The site on this DUF952 domain-containing protein from Alphaproteobacteria poses a problem of mixed chemistry. Small nonpolar side chains, aromatic rings and exposed backbone lie among acidic residues, so a binder has to cover greasy surface without stranding polar groups away from water.

Target sequence: MTTKTAFRLATPDRWSEVMAAGSFAGDPHDVADGFIHLSAADQVEGTLVKHYNDHERLLLVEIDLSALGETVVWEKSRGGALFPHVYGEIPVSAVRGMRHVRRNEEGDWILPADLESRS

Starting nanobody: QVQLVESGGGLVQAGGSLRLSCVVSGSLSGVVRSGWYRQAPGKQRELVAAINSFGLTDYVDSVKGRFTISKDNAKKTVYLQMNSLKPEDTADYFCNLKFLLGRVFEVWGQGTQVTVSS

Predicted complex (target, then binder):
Amino acid sequence: MTTKTAFRLATPDRWSEVMAAGSFAGDPHDVADGFIHLSAADQVEGTLVKHYNDHERLLLVEIDLSALGETVVWEKSRGGALFPHVYGEIPVSAVRGMRHVRRNEEGDWILPADLESRS
Amino acid sequence: QVQLVESGGGLVQAGGSLRLSCVVSGSLSGVVRSGWYRQAPGKQRELVAAINSFGLTDYVDSVKGRFTISKDNAKKTVYLQMNSLKPEDTADYFCNLKFLLGRVFEVWGQGTQVTVSS
């Protein structure tokens, strides 16, 4: 099975800067690790809960991994699951779409229902 | 085949400055990130500063505003400028390069000792 799509969570303001620059070269924690962190479809909720619990709304940016070629390396994280890491920039031409994700009144993240089918 | 040699460590009084150098022998092809780590006695090694191939940097909070990472590709050298040194900066400092060349790997130097006296 070949995964062709992965996702980046970002604030709208941050992604606006990326779109203007023409590529995404990482945030500070990506620089620290030496690669850009992405999430597979089934990893998006975990990323939201673990890293974005102070946010009410984010962009979910869909990335075409086939456009990134050999810079994409699937590597194990602390939990043993494989995560897609990008060893390079992500050009905005690799962006397939962007959607807002928001919390409901109970504080749970509402994710797009078709996330798996798009990947 | 790639080797890293650090220099510039030593004993310095609090408030002083040092510049660490990491000279790279061998090819820089495939370097995706350069970094400085430190390890104090009884502590785990921690990332101090990193610079990626696009020039973006990151620093551990305790050194922000005091330390600056830079690189000179013509000299194959990665620098760490360390200003306003504190006793808690005392550690062995290690240079690290991360590569993607068919596979991901890292290369480490042997380290250089920095001791900051109060």

Residues are numbered sequentially along each chain, not by an antibody scheme. All structures and effects on binding are computed, not measured. Each step edits the template, meaning the best design so far, and is compared with it.

## Step 1: Position 54

In the binder's CDR2, F54 lies against target A25, G88 and E89. What does F54->Y do?

Prediction: The edit strongly destabilizes the complex, and the template stands. Tyrosine adds only a hydroxyl, but the variant has no reliable pose to show why that matters.

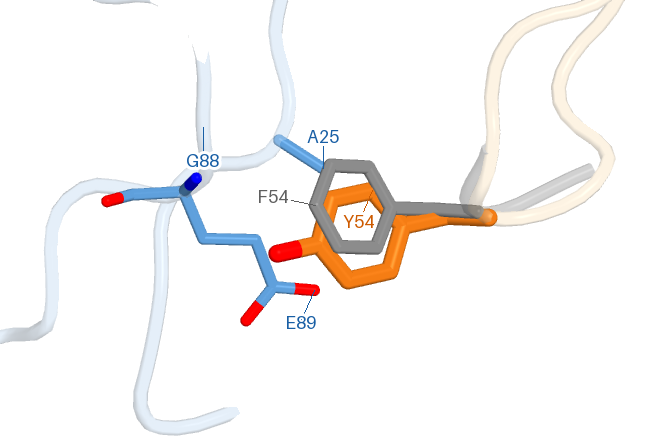
F54->Y, overlaid on the earlier pose near target A25, G88 and E89, with the old side chain gray, the new one orange and target residues blue. Only one of the repeated predictions is pictured each time, with dashes for its possible hydrogen bonds; a bond that most other predictions lack is treated as absent in the text.

## Step 2: Position 54

How does the binder respond to F54->I, which is nonpolar but branched?

Prediction: Binding is weaker, so F54 stays. The new contacts are uncertain, but greasiness alone seems insufficient. A flat ring may cover target A25 and the G88–E89 stretch better.

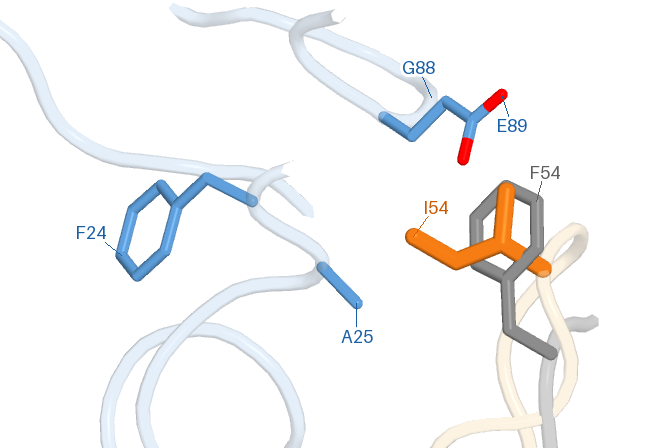
F54->I beside target F24, A25, G88 and E89.

## Step 3: Positions 54 and 104

What if F54->W comes with V104->I in CDR3, where valine touches target V73 and Y87?

Prediction: The pair brings a large loss and is dropped. Both side chains grow, and without a dependable pose neither can be singled out.

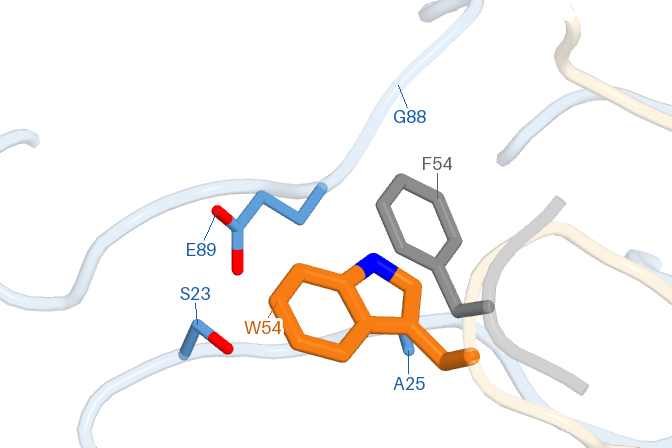
F54->W near target S23, A25, G88 and E89.

## Step 4: Position 100

The binder's L100, in CDR3, touches only target Y87. What follows from L100->F?

Prediction: Affinity rises sharply, and this variant becomes the template. Phenylalanine keeps Y87 and also reaches target E70, T71 and V73. The broader ring probably buries surface that leucine leaves open, outweighing a lost contact between binder V32 and target Y87.

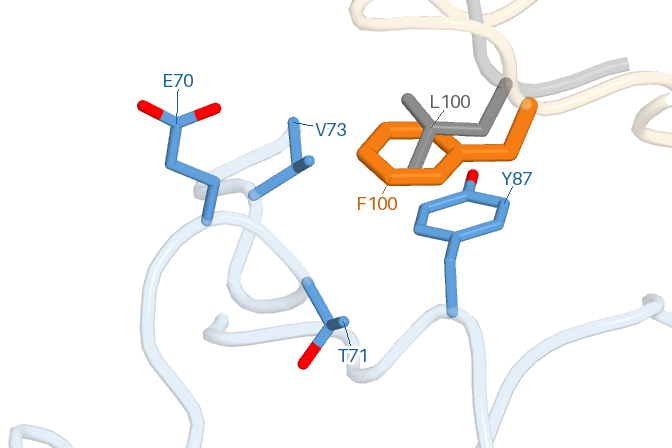
L100->F with target E70, T71, V73 and Y87.

## Step 5: Position 33

In CDR1, the binder's R33 hydrogen-bonds to the backbone of target A32 and rests against target G34. What is the effect of R33->G?

Prediction: Binding is much weaker, and arginine is kept. No trustworthy pose emerges, but glycine has no side chain to supply that bond or that packing.

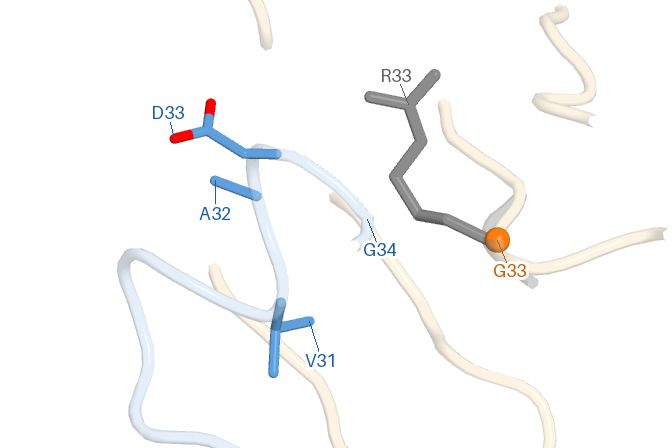
R33->G, overlaid on the earlier pose near target V31, A32, D33 and G34.

## Step 6: Positions 58 and 104

The binder's D58, in CDR2, sits against target P28 and V31, while its V104 now touches only Y87. How do D58->Y and V104->W fare together?

Prediction: They stabilize the complex, and both enter the template. Y58 covers target A32 as well as P28 and V31, replacing a charge with a ring on a nonpolar patch. W104 keeps Y87 and adds a hydrogen bond to target E75, for which its indole NH is suited. Binder R33 also gains target V31, and binder L56 trades V31 for G26. This step alone cannot divide the credit.

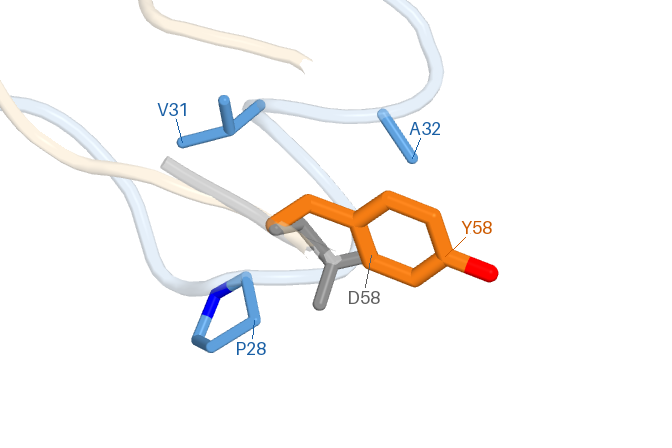
D58->Y against target P28, V31 and A32.

## Step 7: Positions 29 and 34

What happens when the binder's CDR1 loses two hydroxyls through S29->A and S34->A?

Prediction: Affinity is about level, and the template is unchanged. Neither position touches the target steadily, as serine or as alanine.

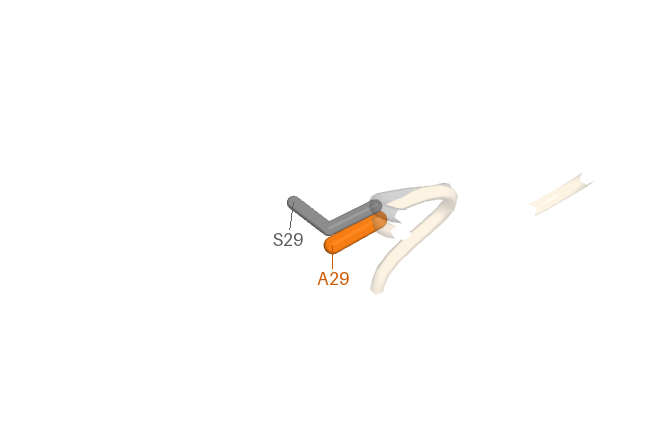
S29->A, with no target residue close enough to draw.

## Step 8: Position 58

Y58->K puts a positive charge into the binder near an acidic stretch of the target. What results?

Prediction: A large loss follows, so Y58 remains. The variant cannot be placed with confidence. Although the target has acids nearby, tyrosine's actual partners are P28, V31 and A32, whose side chains offer lysine no countercharge.

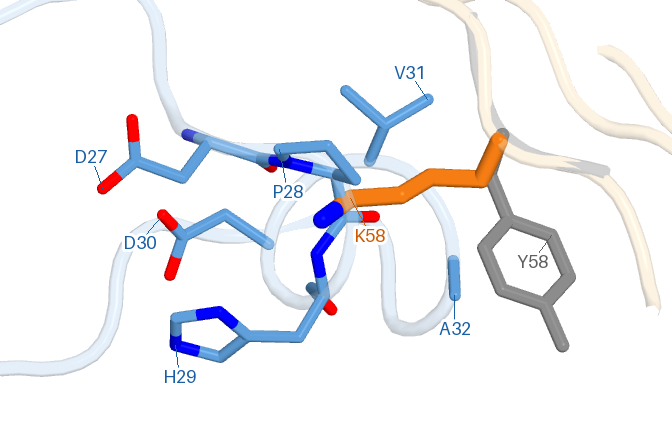
Y58->K, overlaid on the earlier pose near target D27, P28, D30, V31 and A32.

## Step 9: Position 29

What does the binder's S29->A do on its own?

Prediction: Binding is essentially unchanged, and the edit is not adopted. Neither residue makes a lasting target contact. Together with step 7, this suggests that both serines tolerate alanine.

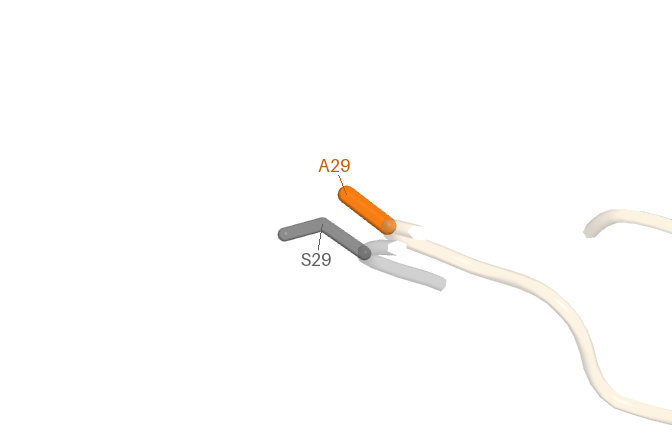
S29->A, with no target residue within drawing range.

## Step 10: Positions 50 and 100

The binder's A50, in CDR2, touches target V31, and its F100 lies on T71, V73 and Y87. What comes of A50->M with F100->N?

Prediction: Affinity falls steeply, and both edits are discarded. With the pose unresolved, either could be responsible. Methionine may crowd V31, while the small, polar asparagine is unlikely to replace the ring's packing.

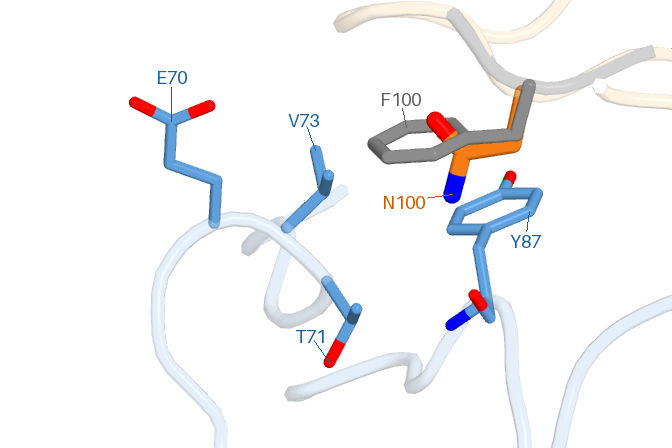
F100->N, overlaid on the earlier pose near target E70, T71, V73 and Y87.

## Step 11: Position 58

How does the binder fare with Y58->F, which removes the hydroxyl?

Prediction: There is no clear gain or loss, and the template keeps tyrosine. Phenylalanine covers the same target residues, P28, V31 and A32, so the ring appears to do the work.

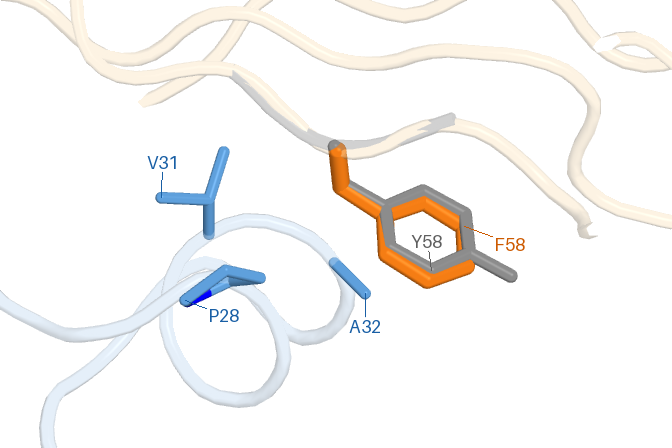
Y58->F against target P28, V31 and A32.

## Step 12: Position 33

The binder's R33 now lies along target V31 and G34 while bonding to the A32 backbone. What does R33->I change?

Prediction: The complex is greatly destabilized, and R33 stays. The binding geometry is uncertain. Isoleucine offers nonpolar bulk, but it is shorter than arginine and its side chain cannot donate a hydrogen bond.

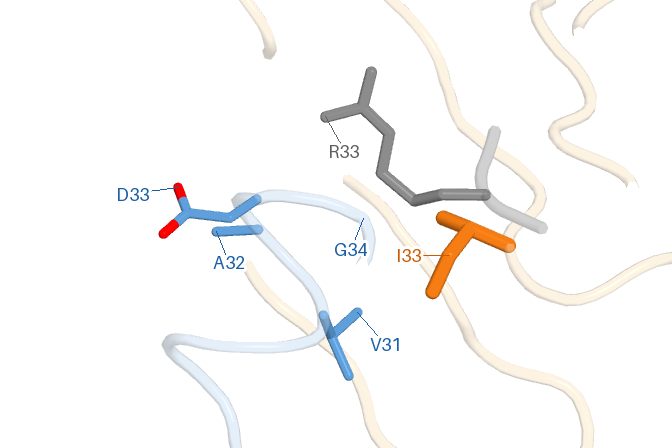
R33->I near target V31, A32, D33 and G34.

## Step 13: Positions 54 and 100

What is the effect of combining F54->Y with F100->L in the binder?

Prediction: Binding is far weaker, and the template holds. Y54 keeps target A25 and E89, adds G88 and hydrogen-bonds to the E89 backbone. L100 keeps Y87 but gives up T71 and V73, and binder R33 loses target V31. Steps 1 and 4 suggest that both edits may be costly, so a new hydrogen bond is no guarantee of a gain.

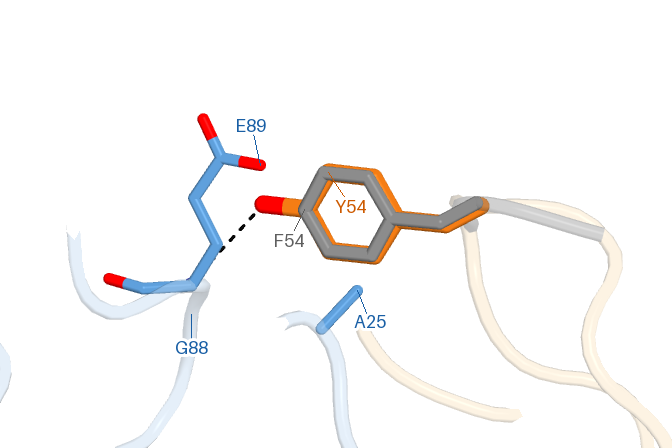
F54->Y with target A25, G88 and E89.

## Step 14: Position 33

R33->Y gives the binder a ring and a different hydrogen-bond donor. How does it fare?

Prediction: The loss is large, and the edit is dropped. As with glycine and isoleucine, no settled pose is found. All three lack arginine's flexible reach and positive charge, which may suit the backbone of target A32 and its acidic surroundings.

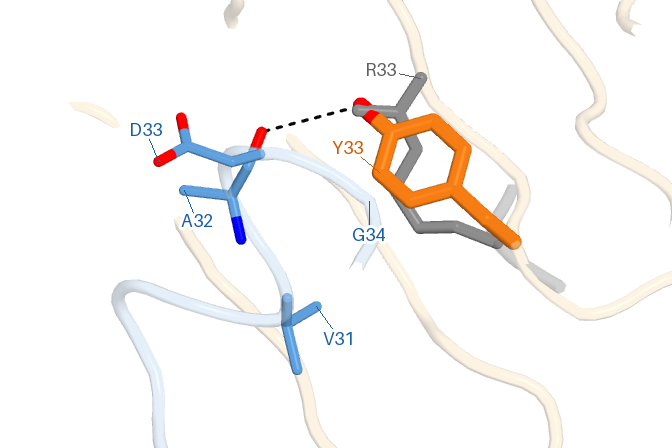
R33->Y near target V31, A32, D33 and G34.

## Step 15: Positions 52 and 58

In CDR2, the binder's N52 hydrogen-bonds to the backbone of target A25 and touches V31. What does N52->D do alongside Y58->F?

Prediction: Affinity drops heavily, and neither edit is kept. The pose is unclear, but Y58->F alone is neutral in step 11, which points to N52->D. Aspartate lacks the amide NH2 that can donate to a backbone carbonyl, and it brings negative charge to an acidic surface.

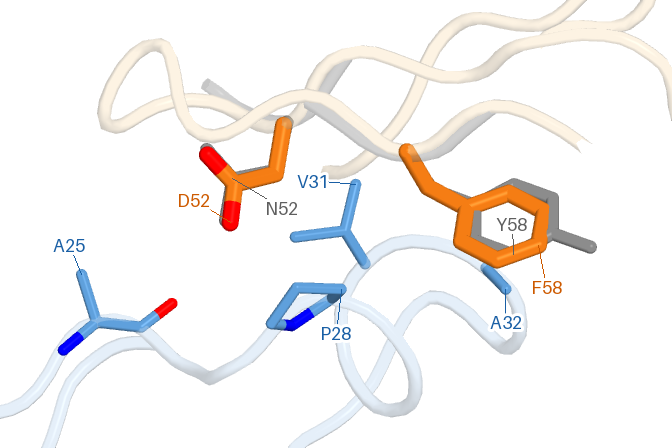
N52->D and Y58->F, overlaid on the earlier pose near target A25, P28, V31 and A32.

## Step 16: Position 58

What happens when Y58->D restores the binder's original aspartate while W104 stays?

Prediction: The edit severely destabilizes the complex, so tyrosine is retained. D58 leaves target P28, V31 and A32 and only grazes V73, suggesting a shifted pose, and binder R33 loses target V31. The gain in step 6 therefore seems to depend on the ring at 58, and a separate benefit from W104 is unproven.

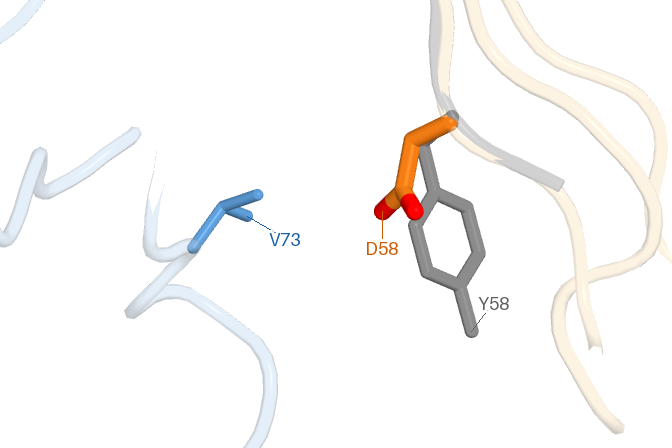
Y58->D near target V73, with the earlier binder overlaid on the new pose.

## Step 17: Positions 50 and 57

In the binder's CDR2, A50 meets target V31, while T57 just brushes P28 and V31. What do A50->F and T57->V do together?

Prediction: Binding is much weaker, and the template is unchanged. No convincing pose separates the two edits. Valine is about the size of threonine, so crowding at 50 is plausible and would fit step 10, but neither step isolates that position.

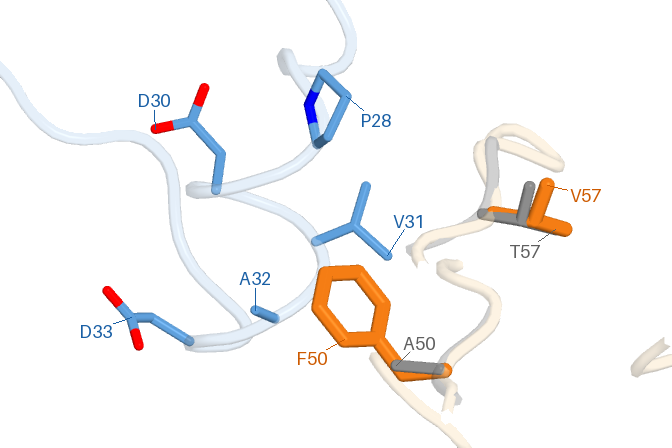
A50->F and T57->V, overlaid on the earlier pose near target P28, D30, V31, A32 and D33.

## What this target wants

The best design is the template from step 6, carrying D58->Y, L100->F and V104->W. Its interface is modelled with confidence, and its predicted binding is far stronger than that of the starting nanobody.

Final nanobody: QVQLVESGGGLVQAGGSLRLSCVVSGSLSGVVRSGWYRQAPGKQRELVAAINSFGLTYYVDSVKGRFTISKDNAKKTVYLQMNSLKPEDTADYFCNLKFFLGRWFEVWGQGTQVTVSS

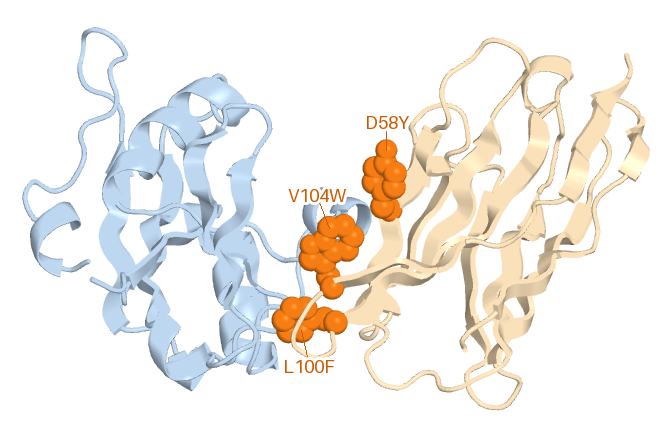
The whole final complex, with the target pale blue, the binder pale orange and side chains that differ from the start as orange spheres.

The predictions favor aromatic rings at three binder positions: phenylalanine at 100 across target T71, V73 and Y87; tyrosine or phenylalanine at 58 over P28, V31 and A32; and phenylalanine at 54 against A25 and E89. W104 fits beside target Y87 and E75, though its own contribution is uncertain.

They also favor keeping the binder's hydrogen bonds to the target backbone, from R33 to A32 and from N52 to A25. Binder K98 bonds to the backbone of target D33, and binder L47 and L56 add packing, but these three are untested. Alanine at binder positions 29 and 34 makes little predicted difference.

The edits to avoid in the binder, on these predictions, are a charge of either sign at 58, a smaller side chain at 100, replacement of R33 or F54 and, more tentatively, an acid at 52 or added bulk at 50.